User: The target is the anti-sigma-factor antagonist from Thermincola potens: MCMLQINRAETGETVQISLSGDLDISSVNIFRRCTDDLCSDAREIHFDLSGLEFIDSTGVGALAEMVDLLEGKGYKVKFTNITDDIYEILEIIGLPQWLGEEKFYRQNE

The starting antibody Fv, numbered sequentially along each chain, is: VH: QVQLVQSGAEVKKPGSSVKVSCKASGGTFEFNVDSWVRQAPGQGLEWMGGIFPVFGLRNYAQKFQGRVTITADESTSTAYMELSSLRSEDTAVYYCARLEVDLTDSWEDYWGRGTLVTVSS VL: DIQMTQSPSTLSASVGDRVTITCRASEGIGKYLAWYQQKPGKAPKLLIYKASTLYSGVPSRFSGSRSGTEFTLTISSLQPDDFATYYCQQYYKVPQTFGGGTKVEIK

The predicted pose of the binder on its target:
Amino acid sequence: MCMLQINRAETGETVQISLSGDLDISSVNIFRRCTDDLCSDAREIHFDLSGLEFIDSTGVGALAEMVDLLEGKGYKVKFTNITDDIYEILEIIGLPQWLGEEKFYRQNE
Amino acid sequence: QVQLVQSGAEVKKPGSSVKVSCKASGGTFEFNVDSWVRQAPGQGLEWMGGIFPVFGLRNYAQKFQGRVTITADESTSTAYMELSSLRSEDTAVYYCARLEVDLTDSWEDYWGRGTLVTVSS
Amino acid sequence: DIQMTQSPSTLSASVGDRVTITCRASEGIGKYLAWYQQKPGKAPKLLIYKASTLYSGVPSRFSGSRSGTEFTLTISSLQPDDFATYYCQQYYKVPQTFGGGTKVEIK
């Protein structure tokens, strides 16, 4: 099981958060803290999922929870560079249709 | 196997509210979506809204936004739909439906028998 | 909202006929379309999901297909038990929406 790694970079009004490894019950708390102490200038949060290798139901729930939290605070949220394997899981569960397709960008989009 | 048992028929006055329950028995699928669909006499099916309880997600058709509340109580395995400010055109059979999906993209689709709500003065 | 235009609204057919029912979506919905059968006084029953996937326990005479935004339910050889009203439903995005229904009458 690959430990989840998170890298955060802030450029102007955008915070880029890159995930690599596994997002599951063992790692969701690492993910939940990734938006702690956001700069007051931030307006958009972009989660780059190109390095995400695995996601389970707890991980999918954490994505949904994070969108709700951040949008409640007024941020615009995107998930980018979603691999075909990860996108298939999200699609089977129906997360893009419940949260909005415009938040989910596959690789090469 | 899942069985959905809905609360009984109701007669309501215009301007009041109704709360219909849908109790599920059985079912072990990790991902379930509970939907509410109504059908006025002689009319087609109309999706009202749904809830994805595991993730706390709720969505309502625009037509019902502000009048409908869909909730779930995990401790009793019961979903609820409350419709307020009732009008005569809200007379319909109200169905609960549960879709259970696993990560192999396999569906299990269950429907309650429906609850007749009659709105008359 | 995505509008689902279902046709025909009523159709009469004989046992053994090939029956075709069509739904057209007002915008692209991918494969996210389901077909339901409903008999009077009963809840709908799922027949097809993902445009063409047969639900468990549904007879193989039922099939679904997609061409762009047009979706078709086919009953290859109509049986007496197939007298019902049929609905398509898109579940591509909320609000989910149903077609207006097709009543199949057996002559």

Model: All structures and binding effects here come from computational prediction, and none are measured.

User: The first step pairs heavy-chain F29L with light-chain Q96W, at positions with no steady target contact. Would I regret ordering it, binding-wise?

Model: Probably; predicted binding gets worse. The variant has no reliable pose, so contacts cannot explain why. The starting design remains the template.

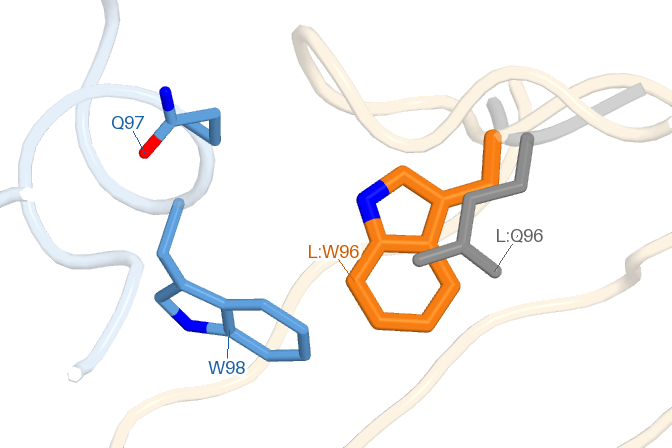
Light-chain Q96W near target Gln97 and Trp98, with the old side chain gray, the new one orange and target residues blue. The close-ups each come from a single predicted structure, whose polar contacts are dashed; the text goes by what most predictions agree on, which may be fewer bonds.

User: Next is heavy-chain F31Y/F55V/N59L. Phe31 touches target Ser57 and Ile93, Phe55 covers Val60, Gly61, Ala64 and Ile93, and Asn59 hydrogen-bonds to Trp98's backbone. Would you expect this to help engagement?

Model: No, it should hinder engagement greatly, and the pose becomes uncertain. Shrinking Phe55 may uncover a nonpolar patch, but any of the replacements could contribute.

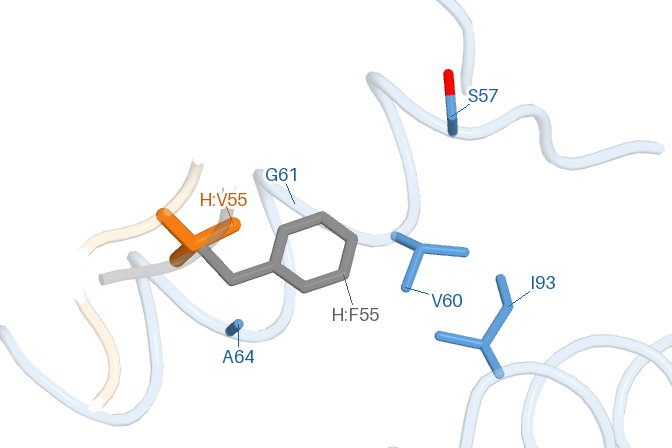
Heavy-chain F55V with target Val60, Gly61, Ala64 and Ile93.

User: Heavy-chain Leu103, in CDR-H3, rests against target Ile93. Does L103N bring about stronger binding than the template's?

Model: No, predicted binding weakens, with no dependable pose. A polar amide is probably a poor partner for isoleucine's hydrocarbon side chain.

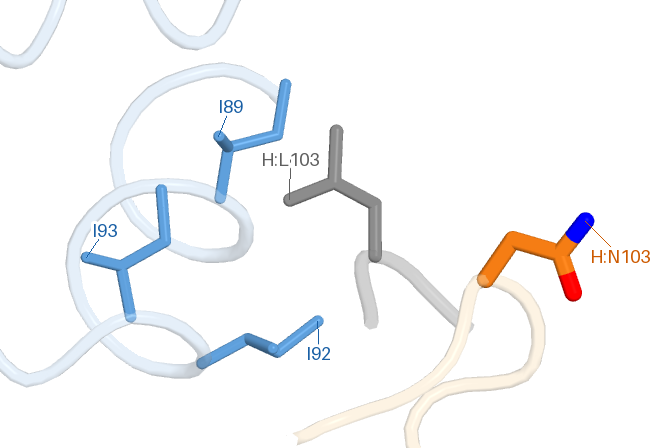
Heavy-chain L103N with target Ile92 and Ile93.

User: Heavy-chain Arg58 grazes target Trp98, while Asn59 packs and hydrogen-bonds there. Is R58Q/N59S a stronger or weaker binder?

Model: Neither; it is predicted to be about on par, so the template stays. Gln58 still grazes Trp98, and Ser59 keeps the packing without the hydrogen bond. Light-chain Val94 now meets Trp98 too, perhaps compensating.

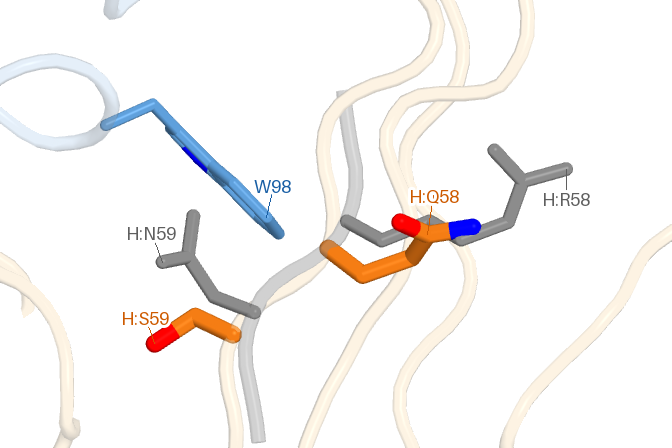
Heavy-chain R58Q/N59S beside target Trp98.

User: Now heavy-chain W107R with light-chain V94K/Q96W. Val94 brushes target Gln97, and the others make no steady contact. Would I regret ordering it?

Model: No, predicted binding improves greatly, and this becomes the template. The pose shifts: light-chain Lys94 lies against target Leu99 and Trp96 against Gly100, while heavy-chain Arg107 makes no steady contact.

Heavy-chain Phe52, Leu99 and Val101 gain contacts with target Gly94, Gln97 and Glu91, respectively. Heavy-chain Glu30 and Asn59 lose their hydrogen bonds, and Leu57 leaves target Leu99. The broader CDR-L3 packing may help, but Q96W also appeared in the weaker first variant, so the credit belongs to the combination.

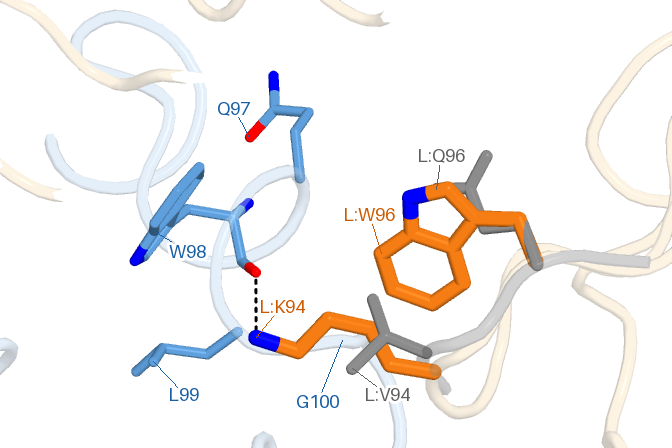
Light-chain V94K/Q96W with target Gln97, Trp98, Leu99 and Gly100.

User: Consider heavy-chain G50F/V101R with light-chain Y92F. Gly50 skims target Trp98, Val101 touches Glu91, and Tyr92 packs against Glu101 and Glu102, with backbone hydrogen bonds to both. Should this help engagement?

Model: No, it should hinder it severely, and no convincing pose emerges. Phenylalanine can keep those backbone bonds, so crowding from the larger heavy-chain residues is plausible, though unproven.

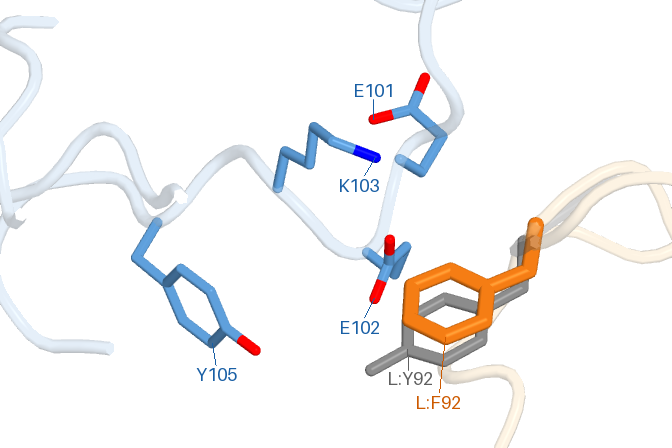
Light-chain Y92F with target Glu101 and Glu102.

User: Light-chain Tyr91 leans on target Glu101. Does Y91L bring about stronger binding?

Model: No, predicted binding weakens sharply, leaving the pose unresolved. Leucine lacks the flat ring and hydroxyl, which may support this contact or the surrounding loops.

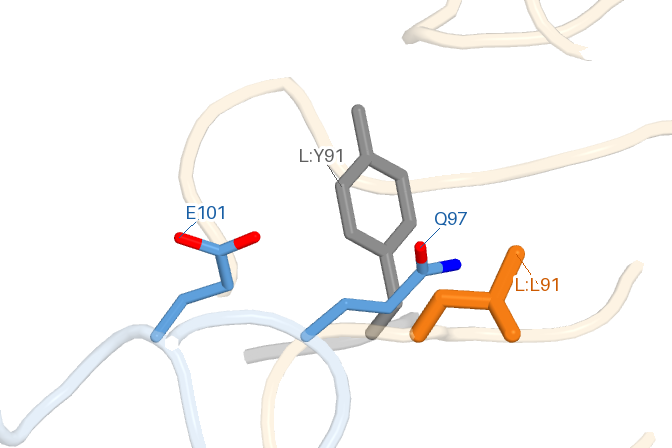
Light-chain Y91L with target Gln97 and Glu101.

User: Heavy-chain Phe55 now covers target Ser57, Val60, Gly61 and Ile93. Is F55Q stronger or weaker?

Model: Far weaker in the prediction, without a trustworthy pose. Glycine leaves room for a flat ring amid nonpolar neighbors, and flexible, polar glutamine probably fills that space poorly.

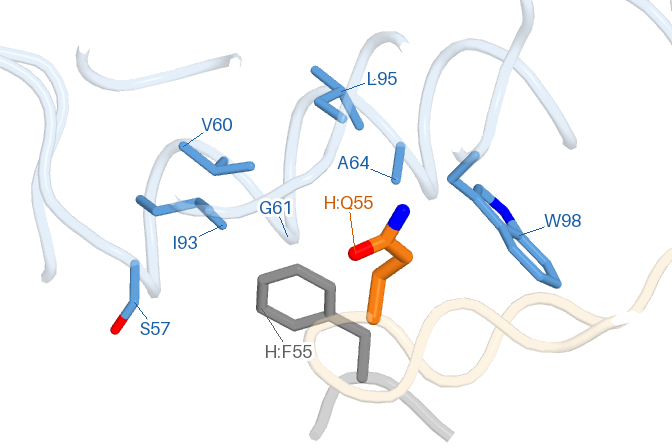
Heavy-chain F55Q with target Ser57, Val60, Gly61 and Ile93.

User: Heavy-chain F55W/L57F changes that same phenylalanine and Leu57, which touches target Ala64 and Trp98. Would I regret ordering it?

Model: Probably; predicted binding gets much worse, and the placement is uncertain. Two enlarged side chains may overcrowd CDR-H2 against the target helix, although their effects cannot be separated.

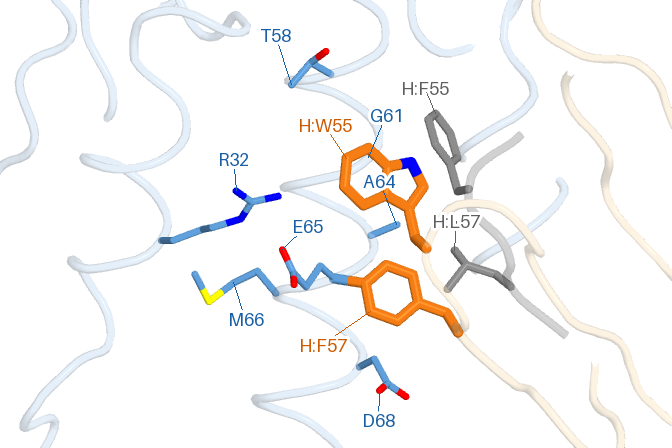
Heavy-chain F55W/L57F with target Gly61, Ala64 and Glu65.

User: Light-chain Tyr32 sits against target Glu101. Would you expect Y32R to help?

Model: No, it should hinder engagement badly, and no firm pose is found. Arginine could pair with glutamate in principle, but the ring's shape seems to matter more than opposite charge.

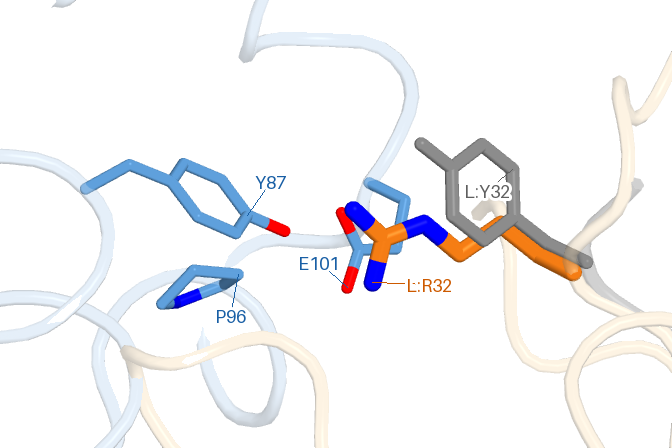
Light-chain Y32R with target Tyr87 and Glu101.

User: Heavy-chain Val33 packs against target Trp98. Does V33T bring about stronger binding?

Model: Yes, stronger binding is predicted, making this the template. Thr33 keeps the contact, heavy-chain Asn59 regains its bond to Trp98's backbone, and Phe52 loses target Gly94. Threonine preserves valine's branched shape, and its hydroxyl may favor a small local adjustment.

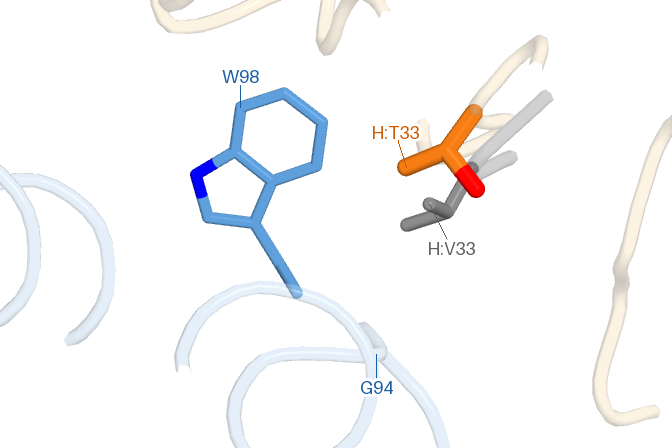
Heavy-chain V33T with target Gly94 and Trp98.

User: Heavy-chain D34I/D109E changes two residues without steady target contacts. Stronger or weaker?

Model: Stronger, as modelled, and it becomes the template. Neither new residue contacts the target steadily, while packing fades between heavy-chain Phe55 and target Val60, and between light-chain Tyr91 and Glu101. Contacts don't explain the gain; better internal support for the loops is one possibility.

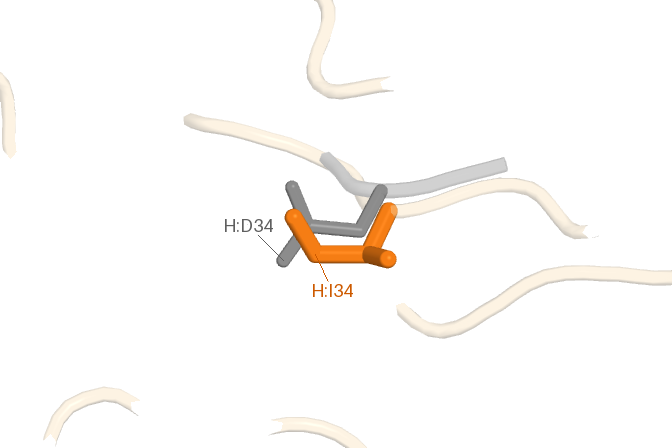
Heavy-chain D34I, with no target residue close enough to draw.

User: Next is light-chain K31D/Y92K/W96Q. Lys31 has no steady contact, Tyr92 holds target Glu101 and Glu102, and Trp96 covers Gly100. Would I regret this order?

Model: Probably; predicted binding gets far worse. Lys92 touches only Glu101, without the backbone bonds, and Asp31 and Gln96 make no steady contact. Heavy-chain Leu99 also loses target Gln97. Removing both aromatics likely loosens the hold on this stretch, though neither is tested alone.

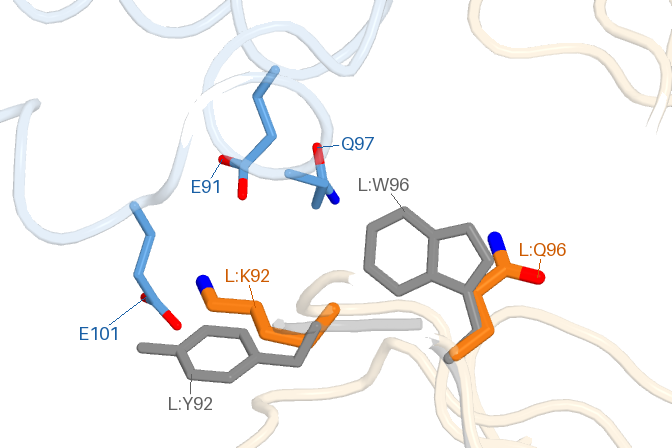
Light-chain Y92K/W96Q with target Gln97 and Glu101.

User: Heavy-chain Thr104 has no steady target contact. Would you expect T104D to help?

Model: No, predicted engagement seems unaffected, so the template stays. Asp104 also stays clear of the target, which probably explains the tolerance. Light-chain Lys94 picks up packing against target Leu99 without evident benefit.

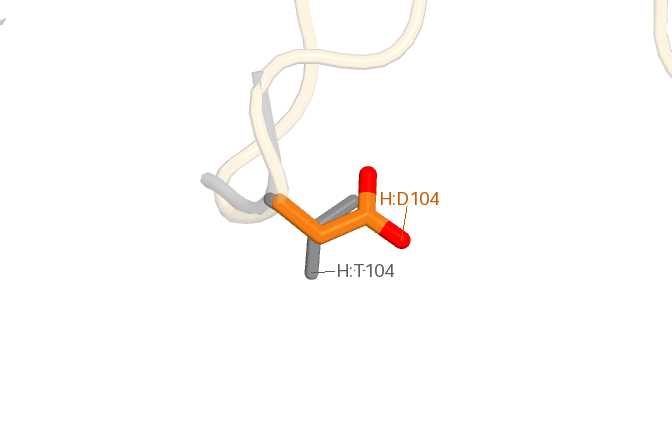
Heavy-chain T104D, with no target residue within drawing range.

User: Light-chain Tyr91 now only grazes target Glu101. Does Y91I bring about stronger binding?

Model: No, computed binding weakens. Ile91 grazes Glu101 too, and heavy-chain Leu57 gains target Ala64, so contacts don't account for it. With leucine also disfavored, the tyrosine may serve to brace neighboring loops.

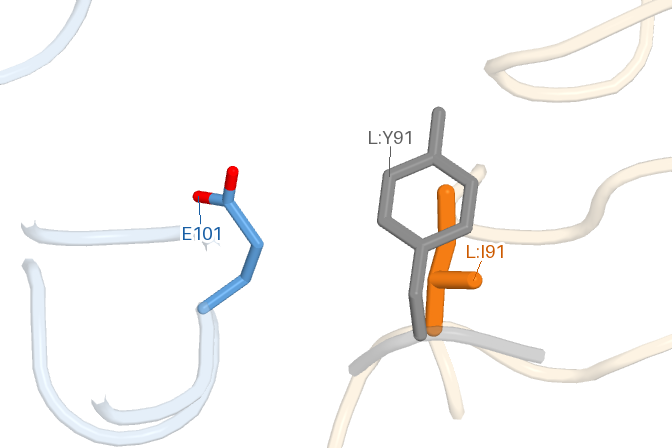
Light-chain Y91I beside target Glu101.

User: In heavy-chain F31W/L99V/D102T, Phe31 touches target Ser57 and Ile93, Leu99 meets Gln97, and Asp102 brushes Ile92. Stronger or weaker?

Model: Weaker, by prediction. Trp31 keeps only Ile93, the shorter Val99 scarcely reaches Gln97, and Thr102 has no steady contact. Heavy-chain Leu103 gains target Ile92, apparently too little to offset these losses.

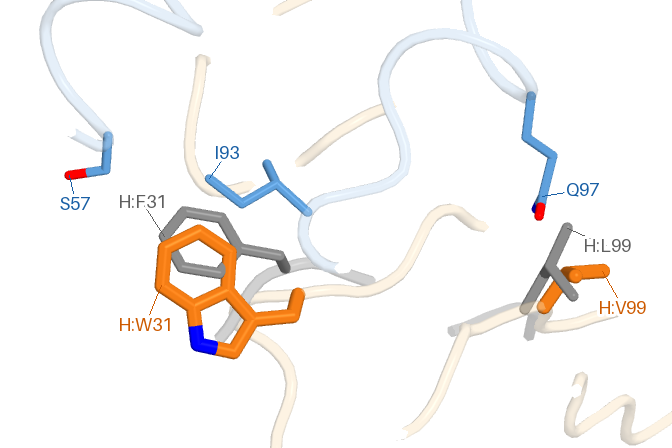
Heavy-chain F31W/L99V with target Ser57, Ile93 and Gln97.

User: Take heavy-chain F29N/F55I with light-chain K93R. Phe29 skims target Ile92, Phe55 covers Gly61 and Ile93, and Lys93 lies against Glu102. Would I regret ordering it?

Model: Probably; predicted binding gets much worse. Asn29 has no steady contact, Ile55 keeps Gly61 but trades Ile93 for Ala64, and Arg93 retains Glu102. Heavy-chain Leu57 also gains target Ala64. Losing the ring against Ile93 is a plausible cause, though this step doesn't isolate it.

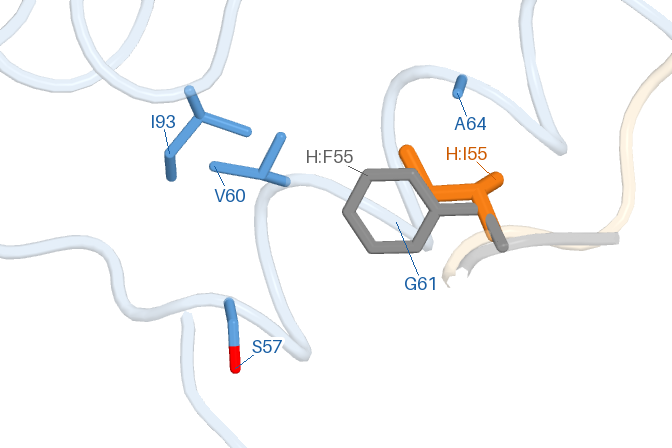
Heavy-chain F55I with target Gly61, Ala64 and Ile93.

User: Which design is best overall?

Model: The one carrying heavy-chain V33T/D34I/W107R/D109E and light-chain V94K/Q96W. It is predicted to bind far better than the start, with a confidently modelled interface.

Its sequence is: VH: QVQLVQSGAEVKKPGSSVKVSCKASGGTFEFNTISWVRQAPGQGLEWMGGIFPVFGLRNYAQKFQGRVTITADESTSTAYMELSSLRSEDTAVYYCARLEVDLTDSREEYWGRGTLVTVSS VL: DIQMTQSPSTLSASVGDRVTITCRASEGIGKYLAWYQQKPGKAPKLLIYKASTLYSGVPSRFSGSRSGTEFTLTISSLQPDDFATYYCQQYYKKPWTFGGGTKVEIK

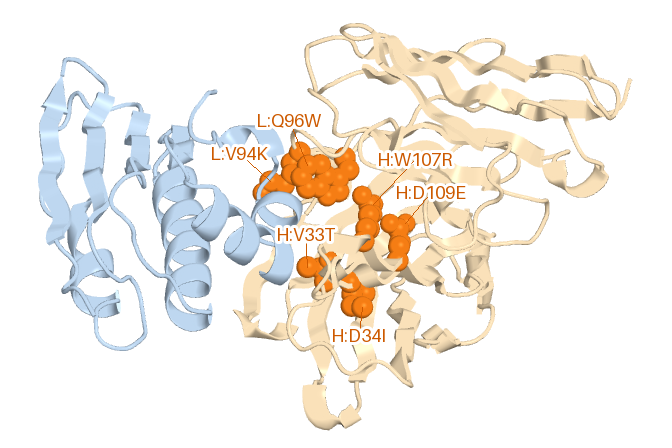
The final complex, with the target pale blue, the binder pale orange and the changed side chains as orange spheres.

User: What does this target want from a binder?

Model: The predictions favor nonpolar cover around target Ile93 and Trp98. Heavy-chain Phe31, Phe52 and Phe55 surround Ile93, with Phe55 also lying over Gly61. Heavy-chain Thr33, Phe52, Leu57 and Asn59 enclose Trp98, with threonine preferred to valine at 33. In CDR-H3, Leu99 reaches target Gln97 and Val101 meets Ile92.

Along target Gly100 to Glu102, they favor light-chain aromatics: Trp96 on Gly100, Tyr32 on Glu101, and Tyr92 on both glutamates with backbone hydrogen bonds. Light-chain Lys93 packs against target Glu102, and Lys50 forms a salt bridge with Glu91, although heavy-chain Asp105 puts a like charge nearby. Keep heavy-chain Ile34, Arg107 and Glu109 and light-chain Lys94 too, since they arrived in favorable combinations.

The predictions argue against replacing heavy-chain Phe55, making heavy-chain Leu103 polar, putting aliphatic residues at light-chain 91, or trading the light-chain tyrosines for positive charges simply because glutamates are near.